# A nanobody against a Fodinibius LuxR-family regulator

The surface this nanobody covers is mostly helical, with exposed leucines set among polar and charged side chains. It belongs to the target, a LuxR-family regulatory protein from Fodinibius, whose sequence here may represent a single domain. All structures and binding changes described below are computed, and none has been confirmed by measurement.

Target sequence: MDREQKSSNQPSEKYTQALLKLSSREGEVLKLIIEDKTTSEIANDLHLSVRTIENHRYRICKKLNLRGRGALKRWIENVKSSTS

Starting nanobody: QVQLQESGGGLVQAGGSLRLSCAASGHPLYVYTVGWFRQAPGKEREFVGAIEILGTSTSYADSVKDRFTISRDNAKNTVYLEMNNLKPEDTAVYYCAAKYPLSRGRRDESAYAYWGQGTQVTVSS

In silico complex, binder last:
């Protein structure tokens, strides 16, 4: 059976395109943020310092051209809502 | 577009082991959730197991839990399915597949966008 796609089924290309621009470590951090992990939880999960996670968040925002307070949060909300 | 190729299938006696490989080209497998599915003759394709982008989160169908292990080698752009203590009911064509790294649909084959051609595993009694 060939279920090529539902009429509006584009899995989150925005998320995949973001991951392709990021390093593997930055991608890991972004995934955990999407899963609603806090900076401290991410640092613990990845065995890194909180400062290191904050630096990764900055680099993610820079690479994705997300500017301004709350831009990453809004981007994530958009990605999560488009996948349901 | 990522392209997937399974290898490592073959004939094995019950109780034996095999390791399947899912090699990717085009995109790094890191950016996808990678799942293994299998289809026995006359049956619907069923979920076997999956691994997320971090390589620390895996899940398995109950029928293969504790016998099968999924691992990832990012340097080789490859995901493995290690199958131990094989049973005749494990006989099937095994497929690897990739889906966008989202939190849902891991067990649902319709969520997977990219598929390999499959590799036959035959377990003799």
């Amino acid at each position: 059976m060939d279920r090529e796609q539902k009429s509006s089924n584009q899995p989150s290309e925005k998320y995949t395109q973001a991951l392709l621009k990021l390093s593997s470590r930055e991608g890991e951090v972004l995934k955990l943020i999407i899963e609603d992990k806090t900076t401290s939880e991410i640092a613990n999960d990845l065995h890194l310092s909180v400062r290191t996670i904050e630096n990764h968040r900055y680099r993610i925002c820079k690479k994705l051209n997300l500017r301004g307070r709350g831009a990453l949060k809004r981007w994530i909300e958009n990605v999560k809502s488009s996948t349901s | 577009q990522v392209q997937l190729q399974e290898s490592g299938g073959g004939l094995v006696q019950a109780g034996g082991s095999l390791r399947l490989s899912c090699a990717a080209s085009g995109h790094p497998l890191y950016v996808y959730t990678v799942g293994w599915f299998r289809q026995a003759p006359g049956k619907e394709r069923e979920f076997v197991g999956a691994i997320e982008i971090l390589g620390t989160s895996t899940s398995y169908a109950d029928s293969v839990k504790d016998r099968f292990t999924i691992s990832r080698d990012n340097a080789k752009n490859t995901v493995y399915l290690e199958m131990n203590n094989l049973k005749p009911e494990d006989t099937a064509v095994y497929y690897c597949a990739a889906k966008y790294p989202l939190s849902r649909g891991r067990r649902d084959e319709s969520a997977y966008a990219y598929w390999g051609q499959g590799t036959q595993v035959t377990v003799s009694s």

Numbering is sequential along each chain and follows no antibody scheme. Edits always refer to the binder, and each round is compared with the running best.

At the start, the binder's CDR1 loop lies against target Leu19 and Leu20, and CDR2 against target Glu28 and Lys31. CDR3 covers target Pro11, Glu13, Tyr15, Thr16 and Thr83.

## Contacts across the three loops

Round 1 combines Y30K, V31T, L54I and L102R, and is predicted to impair binding. The variant cannot be placed reliably on the target. Binder Val31 normally rests on target Leu19 and Leu20, and binder Leu102 on target Tyr15 and Thr83. Making both polar may be costly, but the edits cannot be separated. The starting design stays.

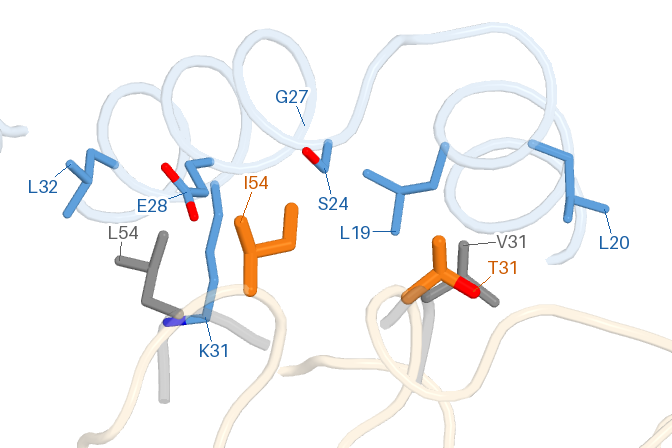
L54I and V31T, overlaid on the earlier pose near target Leu19, Leu20, Glu28 and Lys31, with old side chains gray, new ones orange and target residues blue. Each close-up shows one of several predicted models, with close polar atoms joined by dashes; only those that persist from model to model count as bonds in the text.

Round 2, I53S with Y100K, is predicted to improve binding and becomes the running best. Binder Tyr100 lay across target Pro11, Glu13 and Thr16, whereas lysine forms a salt bridge with Glu13. Binder residue 53 trades nonpolar contact with target Lys31 for a backbone hydrogen bond to it. The pose shifts: binder Tyr30 now hydrogen-bonds to the backbone of target Leu22 and touches Ser23, binder Leu54 reaches target Leu19, and binder Pro28 largely leaves target Leu20. Better pairing of the charged target residues plausibly helps.

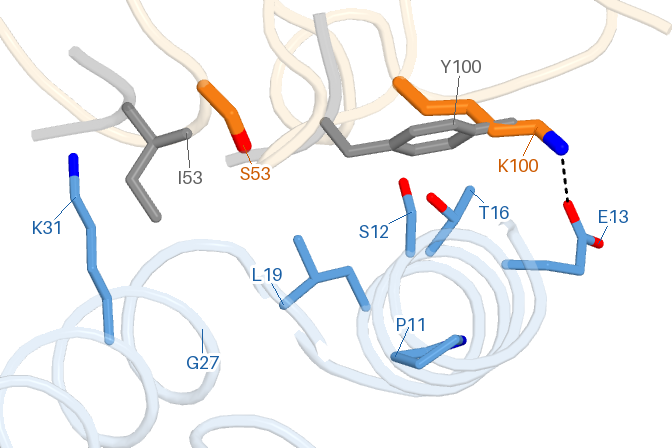
Y100K and I53S beside target Pro11, Glu13, Thr16 and Lys31.

## CDR1 and CDR2 along target Leu19 to Lys31

Round 3 tries S53R and L54M, which are predicted to impair binding severely, so neither is kept. No dependable binding geometry emerges. Arginine puts a positive charge where binder Ser53 bonds to target Lys31, and methionine alters the fit against target Leu19, Ser24, Gly27 and Lys31. Either could be responsible.

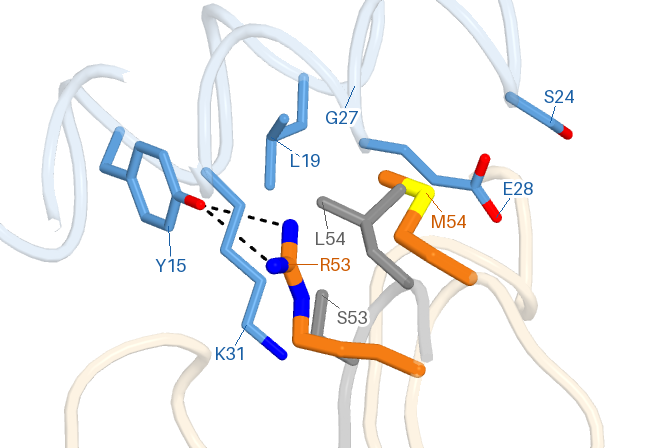
L54M and S53R near target Leu19, Gly27, Glu28 and Lys31.

Round 4 pairs V31I with A113P. The prediction is impaired binding, and both are dropped. Binder Ile31 keeps valine's contacts with target Leu19 and Leu20 but loses the one with Thr16. Binder residue 113 has no steady contact before or after, although proline could affect the shape of CDR3.

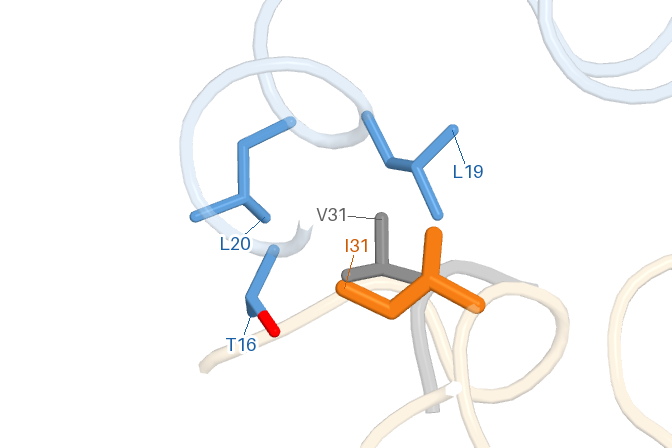
V31I next to target Thr16, Leu19 and Leu20.

In round 5, Y30L and L54I are predicted to impair binding greatly and are discarded. The model finds no trustworthy placement. Leucine lacks the hydroxyl that lets binder Tyr30 bond to the backbone of target Leu22, and it replaces the ring lying along target Ser23 and Ser24. The altered branching at binder position 54 may also contribute.

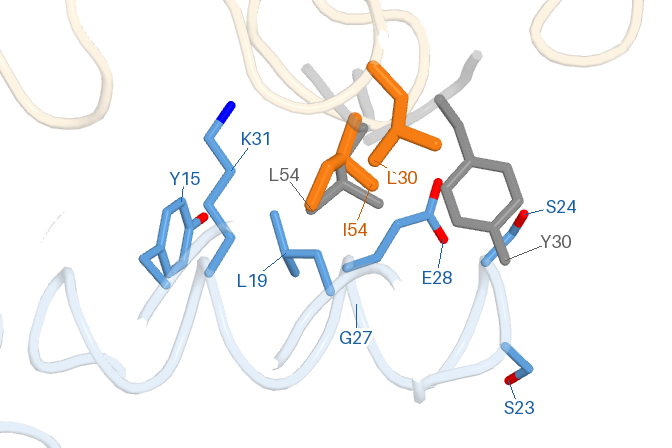
L54I and Y30L near target Leu19, Ser23, Ser24 and Lys31.

Round 6 brings P28R, Y30S, E52I and L54K, with a large predicted impairment of binding. The pose is uncertain and the running best stands. Binder Pro28 and Glu52 only graze the target, so likelier causes are the loss of the binder's Tyr30 ring and the new lysine beside target Lys31.

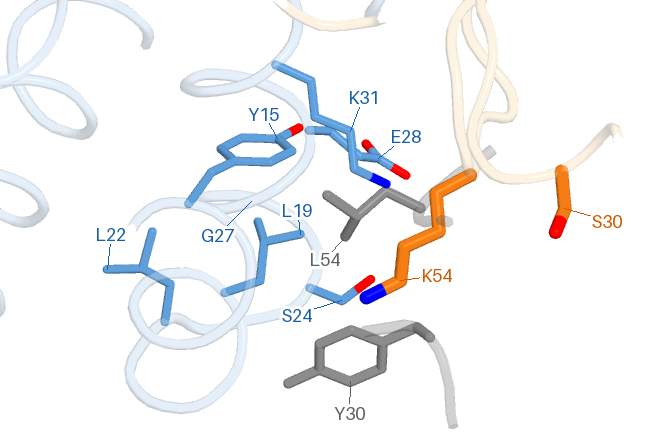
L54K and Y30S near target Leu19, Leu22, Ser24 and Lys31.

Round 7 introduces L54V, T56D, S103R and D108R. Binding is predicted to improve, and all four carry forward. The shorter binder Val54 gives up target Leu19 and Ser24, sits against Gly27, Glu28 and Lys31, and makes a backbone hydrogen bond to Lys31. Framework Asn74 of the binder gains a hydrogen bond to target Ser24. Binder Arg103 only brushes target Asn9 and Ser12, while binder residues 56 and 108 have no lasting contact. Valine may let CDR2 settle closer, though its contribution is not isolated.

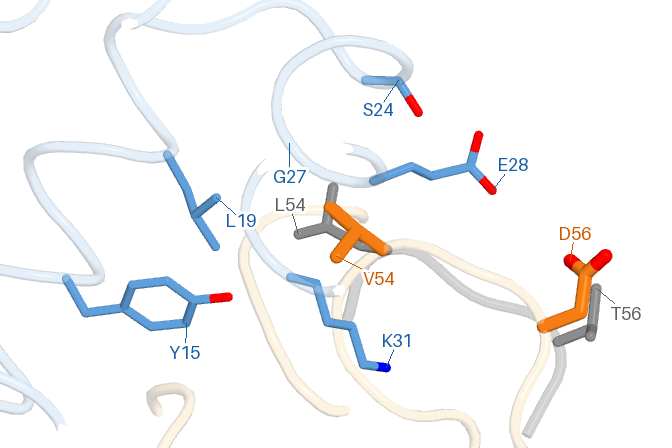
L54V and T56D near target Ser24, Gly27, Glu28 and Lys31.

With L29A and S57D, round 8 is predicted to improve binding and gives the new running best. Binder Ser57 scarcely reached target Lys31, but aspartate forms a salt bridge with it. Binder residue 29 remains off the interface, and binder Val31 loses contact with target Thr16. The new charge pair is the likeliest source of the gain.

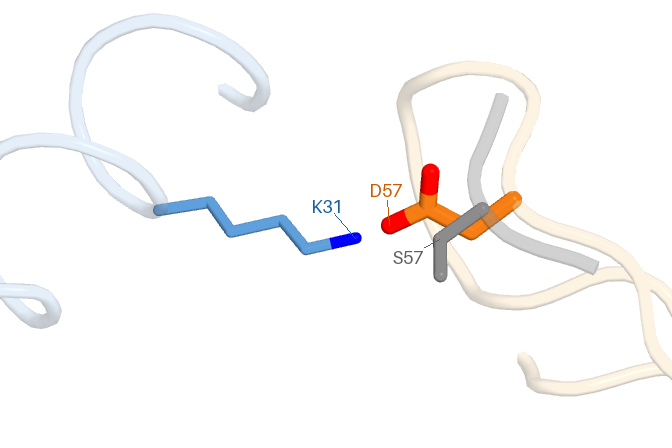
S57D beside target Lys31.

## The target's leucine patch and the CDR3 contacts

Round 9 makes V31I, S53E, V54L and K100S, a set predicted to impair binding sharply, and is not retained. Some contacts look attractive: binder Glu53 adds a salt bridge to target Lys31 and a hydrogen bond to Tyr15, and binder Ile31 reaches target Thr16. However, binder Ser100 replaces the salt bridge to target Glu13 with a hydrogen bond to Thr16 and a contact with Ser12. Binder Leu54 loses the backbone bond to target Lys31. The bonds from binder Asn74 to target Ser24 and binder Pro101 to target Ser12 also disappear. These losses seem to outweigh the additions.

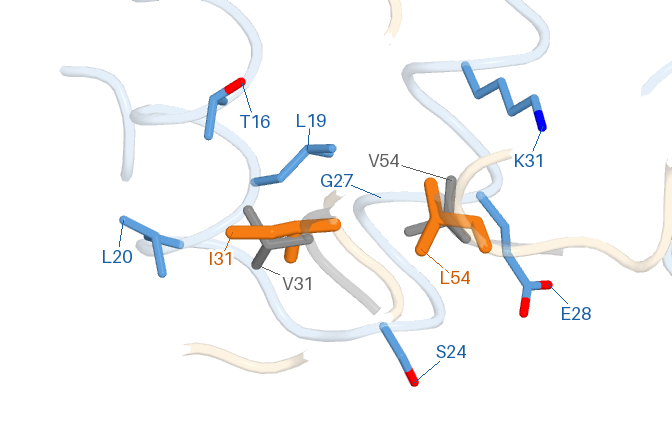
V54L and V31I near target Thr16, Leu19, Leu20, Glu28 and Lys31.

For round 10, H27N and V31F, predicted binding is much impaired, and the running best is unchanged. The complex is not modelled with confidence. Binder His27 and Val31 both cover target Leu20. Asparagine offers it less surface, and phenylalanine may be too bulky for valine's place.

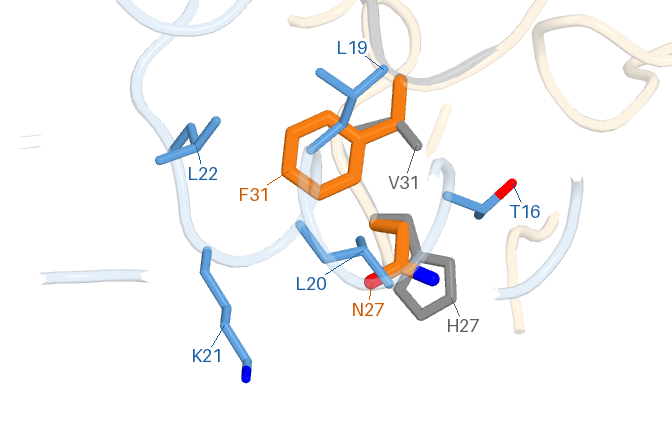
V31F and H27N, overlaid on the earlier pose near target Thr16, Leu19 and Leu20.

Round 11 combines H27M, Y32T, K100S and R103D. These are predicted to impair binding heavily and are set aside. No reliable pose remains to inspect. Target Glu13 loses its lysine partner while CDR3 gains a negative charge, a plausible mismatch, although the CDR1 edits could matter too.

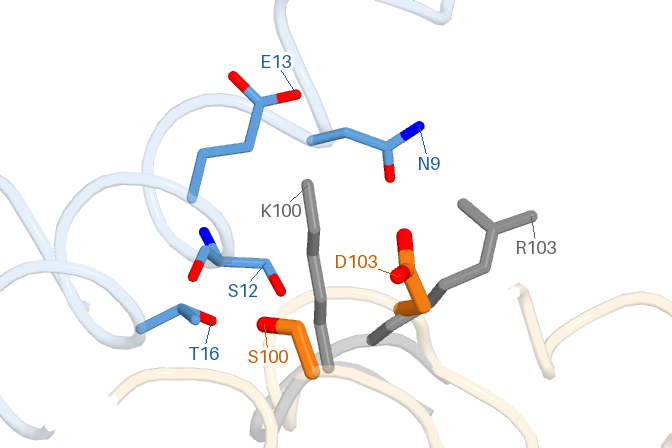
K100S and R103D, overlaid on the earlier pose near target Asn9, Ser12, Glu13 and Thr16.

Round 12 tests V31G and P101L, which are predicted to impair binding severely and go no further. The binder's position becomes uncertain. Glycine removes the side chain covering target Leu19 and Leu20. Binder Pro101 rests on target Tyr15 and Thr16 and makes a backbone hydrogen bond to Ser12, an arrangement that may depend on proline's rigidity.

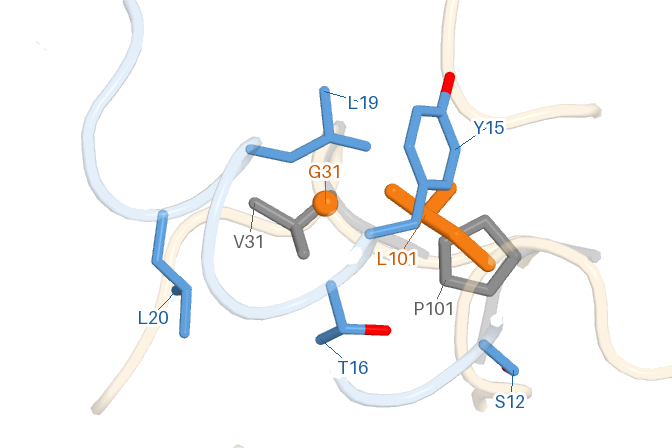
P101L and V31G, overlaid on the earlier pose near target Ser12, Tyr15, Leu19 and Leu20.

In round 13, Y32E and R103S bring a large predicted impairment of binding and are rejected. The variant has no well-defined placement. Binder Tyr32 only skims target Thr16, and binder Arg103 only skims target Asn9 and Ser12, so direct contacts do not explain the size of the loss.

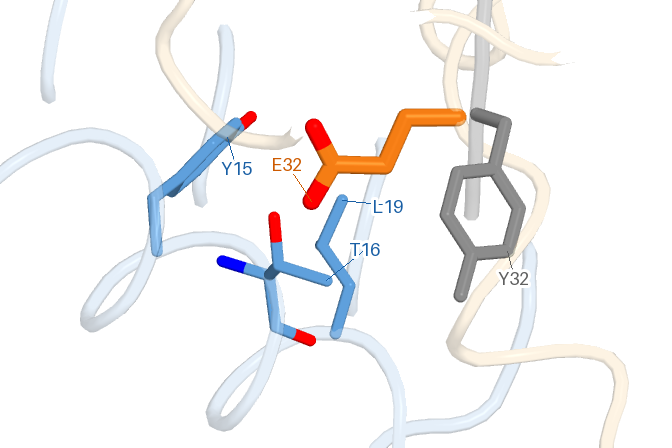
Y32E, overlaid on the earlier pose near target Tyr15, Thr16 and Leu19.

Round 14, V31A with V54I, is predicted to impair binding, so both valines stay. Binder Ala31 still touches target Leu19 and Leu20, and binder Ile54 keeps valine's contacts while adding target Leu19. Binder Pro28 regains target Leu20. Yet the backbone hydrogen bonds from binder Ser53 to target Lys31 and binder Pro101 to target Ser12 are lost, suggesting that small size changes disturb how the loops sit.

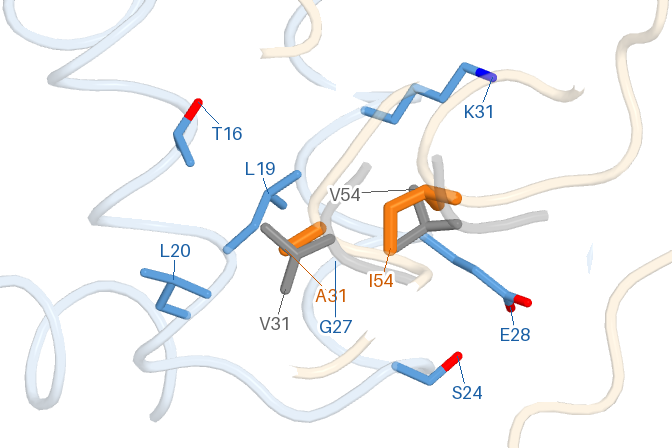
V54I and V31A near target Leu19, Leu20, Gly27 and Lys31.

## In and around the contact loops

Round 15 makes T33D and K99R. The pair is predicted to improve binding and joins the running best. Neither position contacts the target steadily, before or after. Elsewhere, binder Glu52 gains a salt bridge to target Lys31, and binder Arg103 a hydrogen bond to target Ser12. Contact with target Thr16 passes from binder Pro101 to Lys100. The effect appears indirect, perhaps through the positioning of the loops.

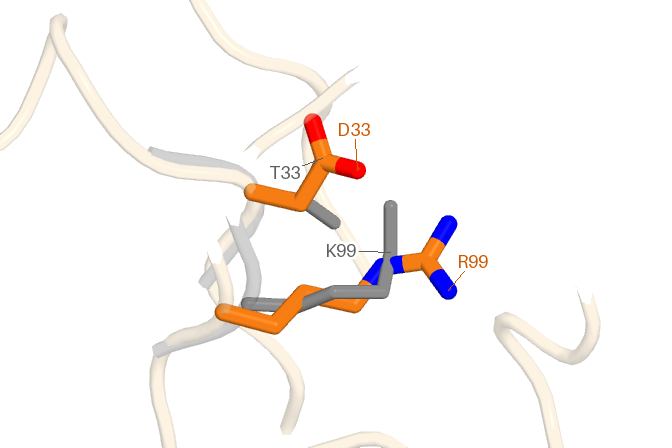
T33D and K99R, with no target residue close enough to be drawn.

Round 16 pairs Y30F with G55Y, and binding is predicted to be greatly impaired, so neither is adopted. The model cannot settle on a pose. Phenylalanine keeps the ring of binder Tyr30 but cannot hydrogen-bond to the backbone of target Leu22. Tyrosine also adds considerable bulk where binder Gly55 grazes target Glu28, so the missing hydroxyl cannot take all the blame.

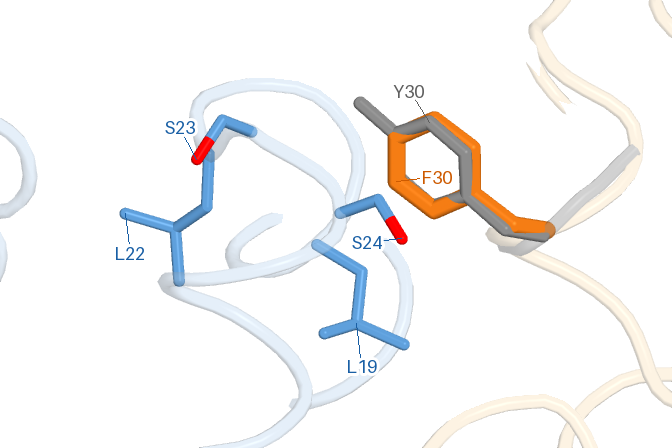
Y30F, overlaid on the earlier pose near target Leu22, Ser23 and Ser24.

Round 17 tries P28I and G55D, predicted to impair binding severely, and both are dropped. The placement is unreliable. Aspartate would bring a like charge toward target Glu28. Binder Pro28 has little contact with target Leu20, but it and Gly55 may each help shape their loops.

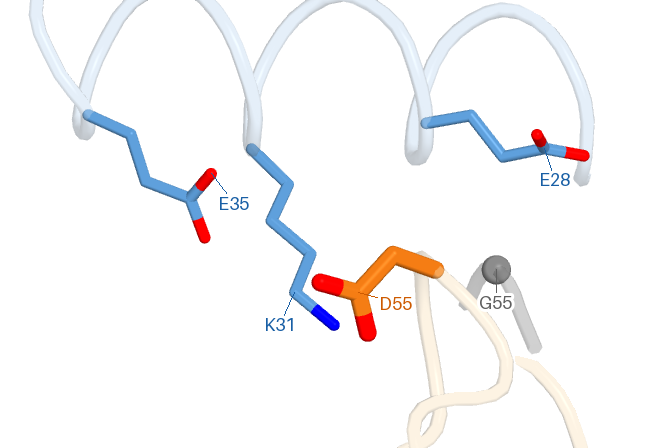
G55D, overlaid on the earlier pose near target Glu28, Lys31 and Glu35.

Round 18 combines Y30V, V31N, S53R and R103L. Predicted binding is strongly impaired, and the running best holds. No credible pose is found. The edits remove side chains that bond to target Leu22 and Ser12, put a polar group against target Leu19 and Leu20, and place a positive charge near target Lys31. Any of these could contribute.

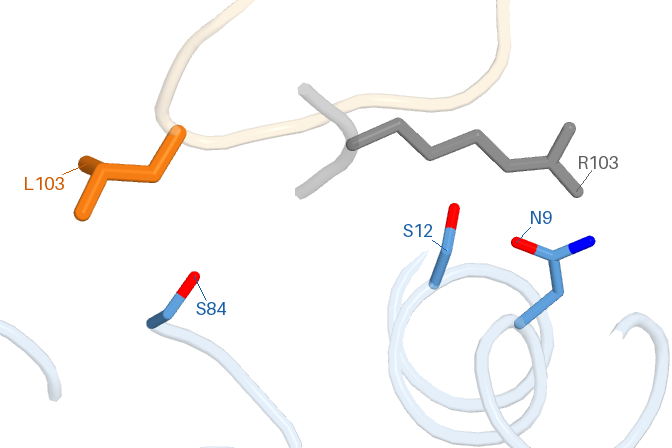
R103L, overlaid on the earlier pose near target Asn9, Ser12 and Ser84.

## The resulting interface

The best design overall comes from round 15 and carries L29A, T33D, I53S, L54V, T56D, S57D, K99R, Y100K, S103R and D108R. It is predicted to bind far better than the start, and its interface is modelled with confidence.

Final nanobody: QVQLQESGGGLVQAGGSLRLSCAASGHPAYVYDVGWFRQAPGKEREFVGAIESVGDDTSYADSVKDRFTISRDNAKNTVYLEMNNLKPEDTAVYYCAARKPLRRGRRRESAYAYWGQGTQVTVSS

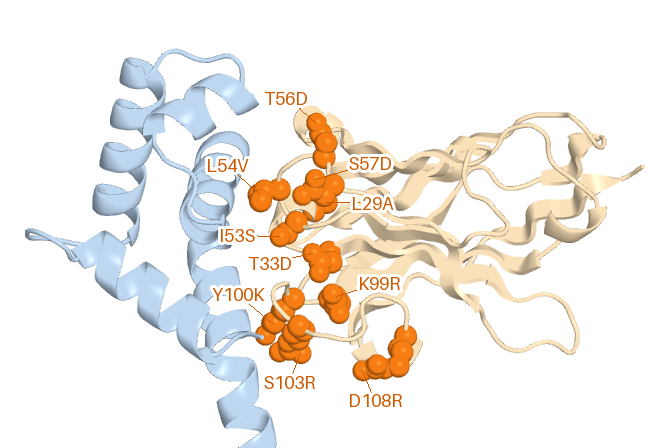
The whole final complex, with the target pale blue, the binder pale orange and side chains that differ from the start as orange spheres.

## What this target wants from a binder

The predictions favor complementary charges on either side of a closely fitted nonpolar patch. Because edits come in groups, each preference is an inference.

Around target Lys31, the favored CDR2 has acidic residues at 52 and 57, a small serine at 53 and a compact valine at 54, with glycine retained at 55. Binder Asp57 also lies near target Glu35, so further negative charge there may not help.

In CDR3, the predictions favor Lys100 opposite target Glu13, Pro101 and Leu102 against target Tyr15, and Arg103 reaching target Asn9 and Ser12.

Between these regions, binder Val31 covers target Leu19 and Leu20, assisted at Leu20 by binder His27. Binder Tyr30 supplies a ring along target Ser23 and Ser24 and a hydrogen bond to the Leu22 backbone, while binder Asn74 bonds to target Ser24. Every variant replacing Tyr30 or Val31 fares worse.

The predictions argue against positive side chains near target Lys31, enlarging binder residues 54 or 55, and removing the partner of target Glu13. They also discourage adding contacts at the expense of the backbone hydrogen bonds to target Ser12 and Lys31.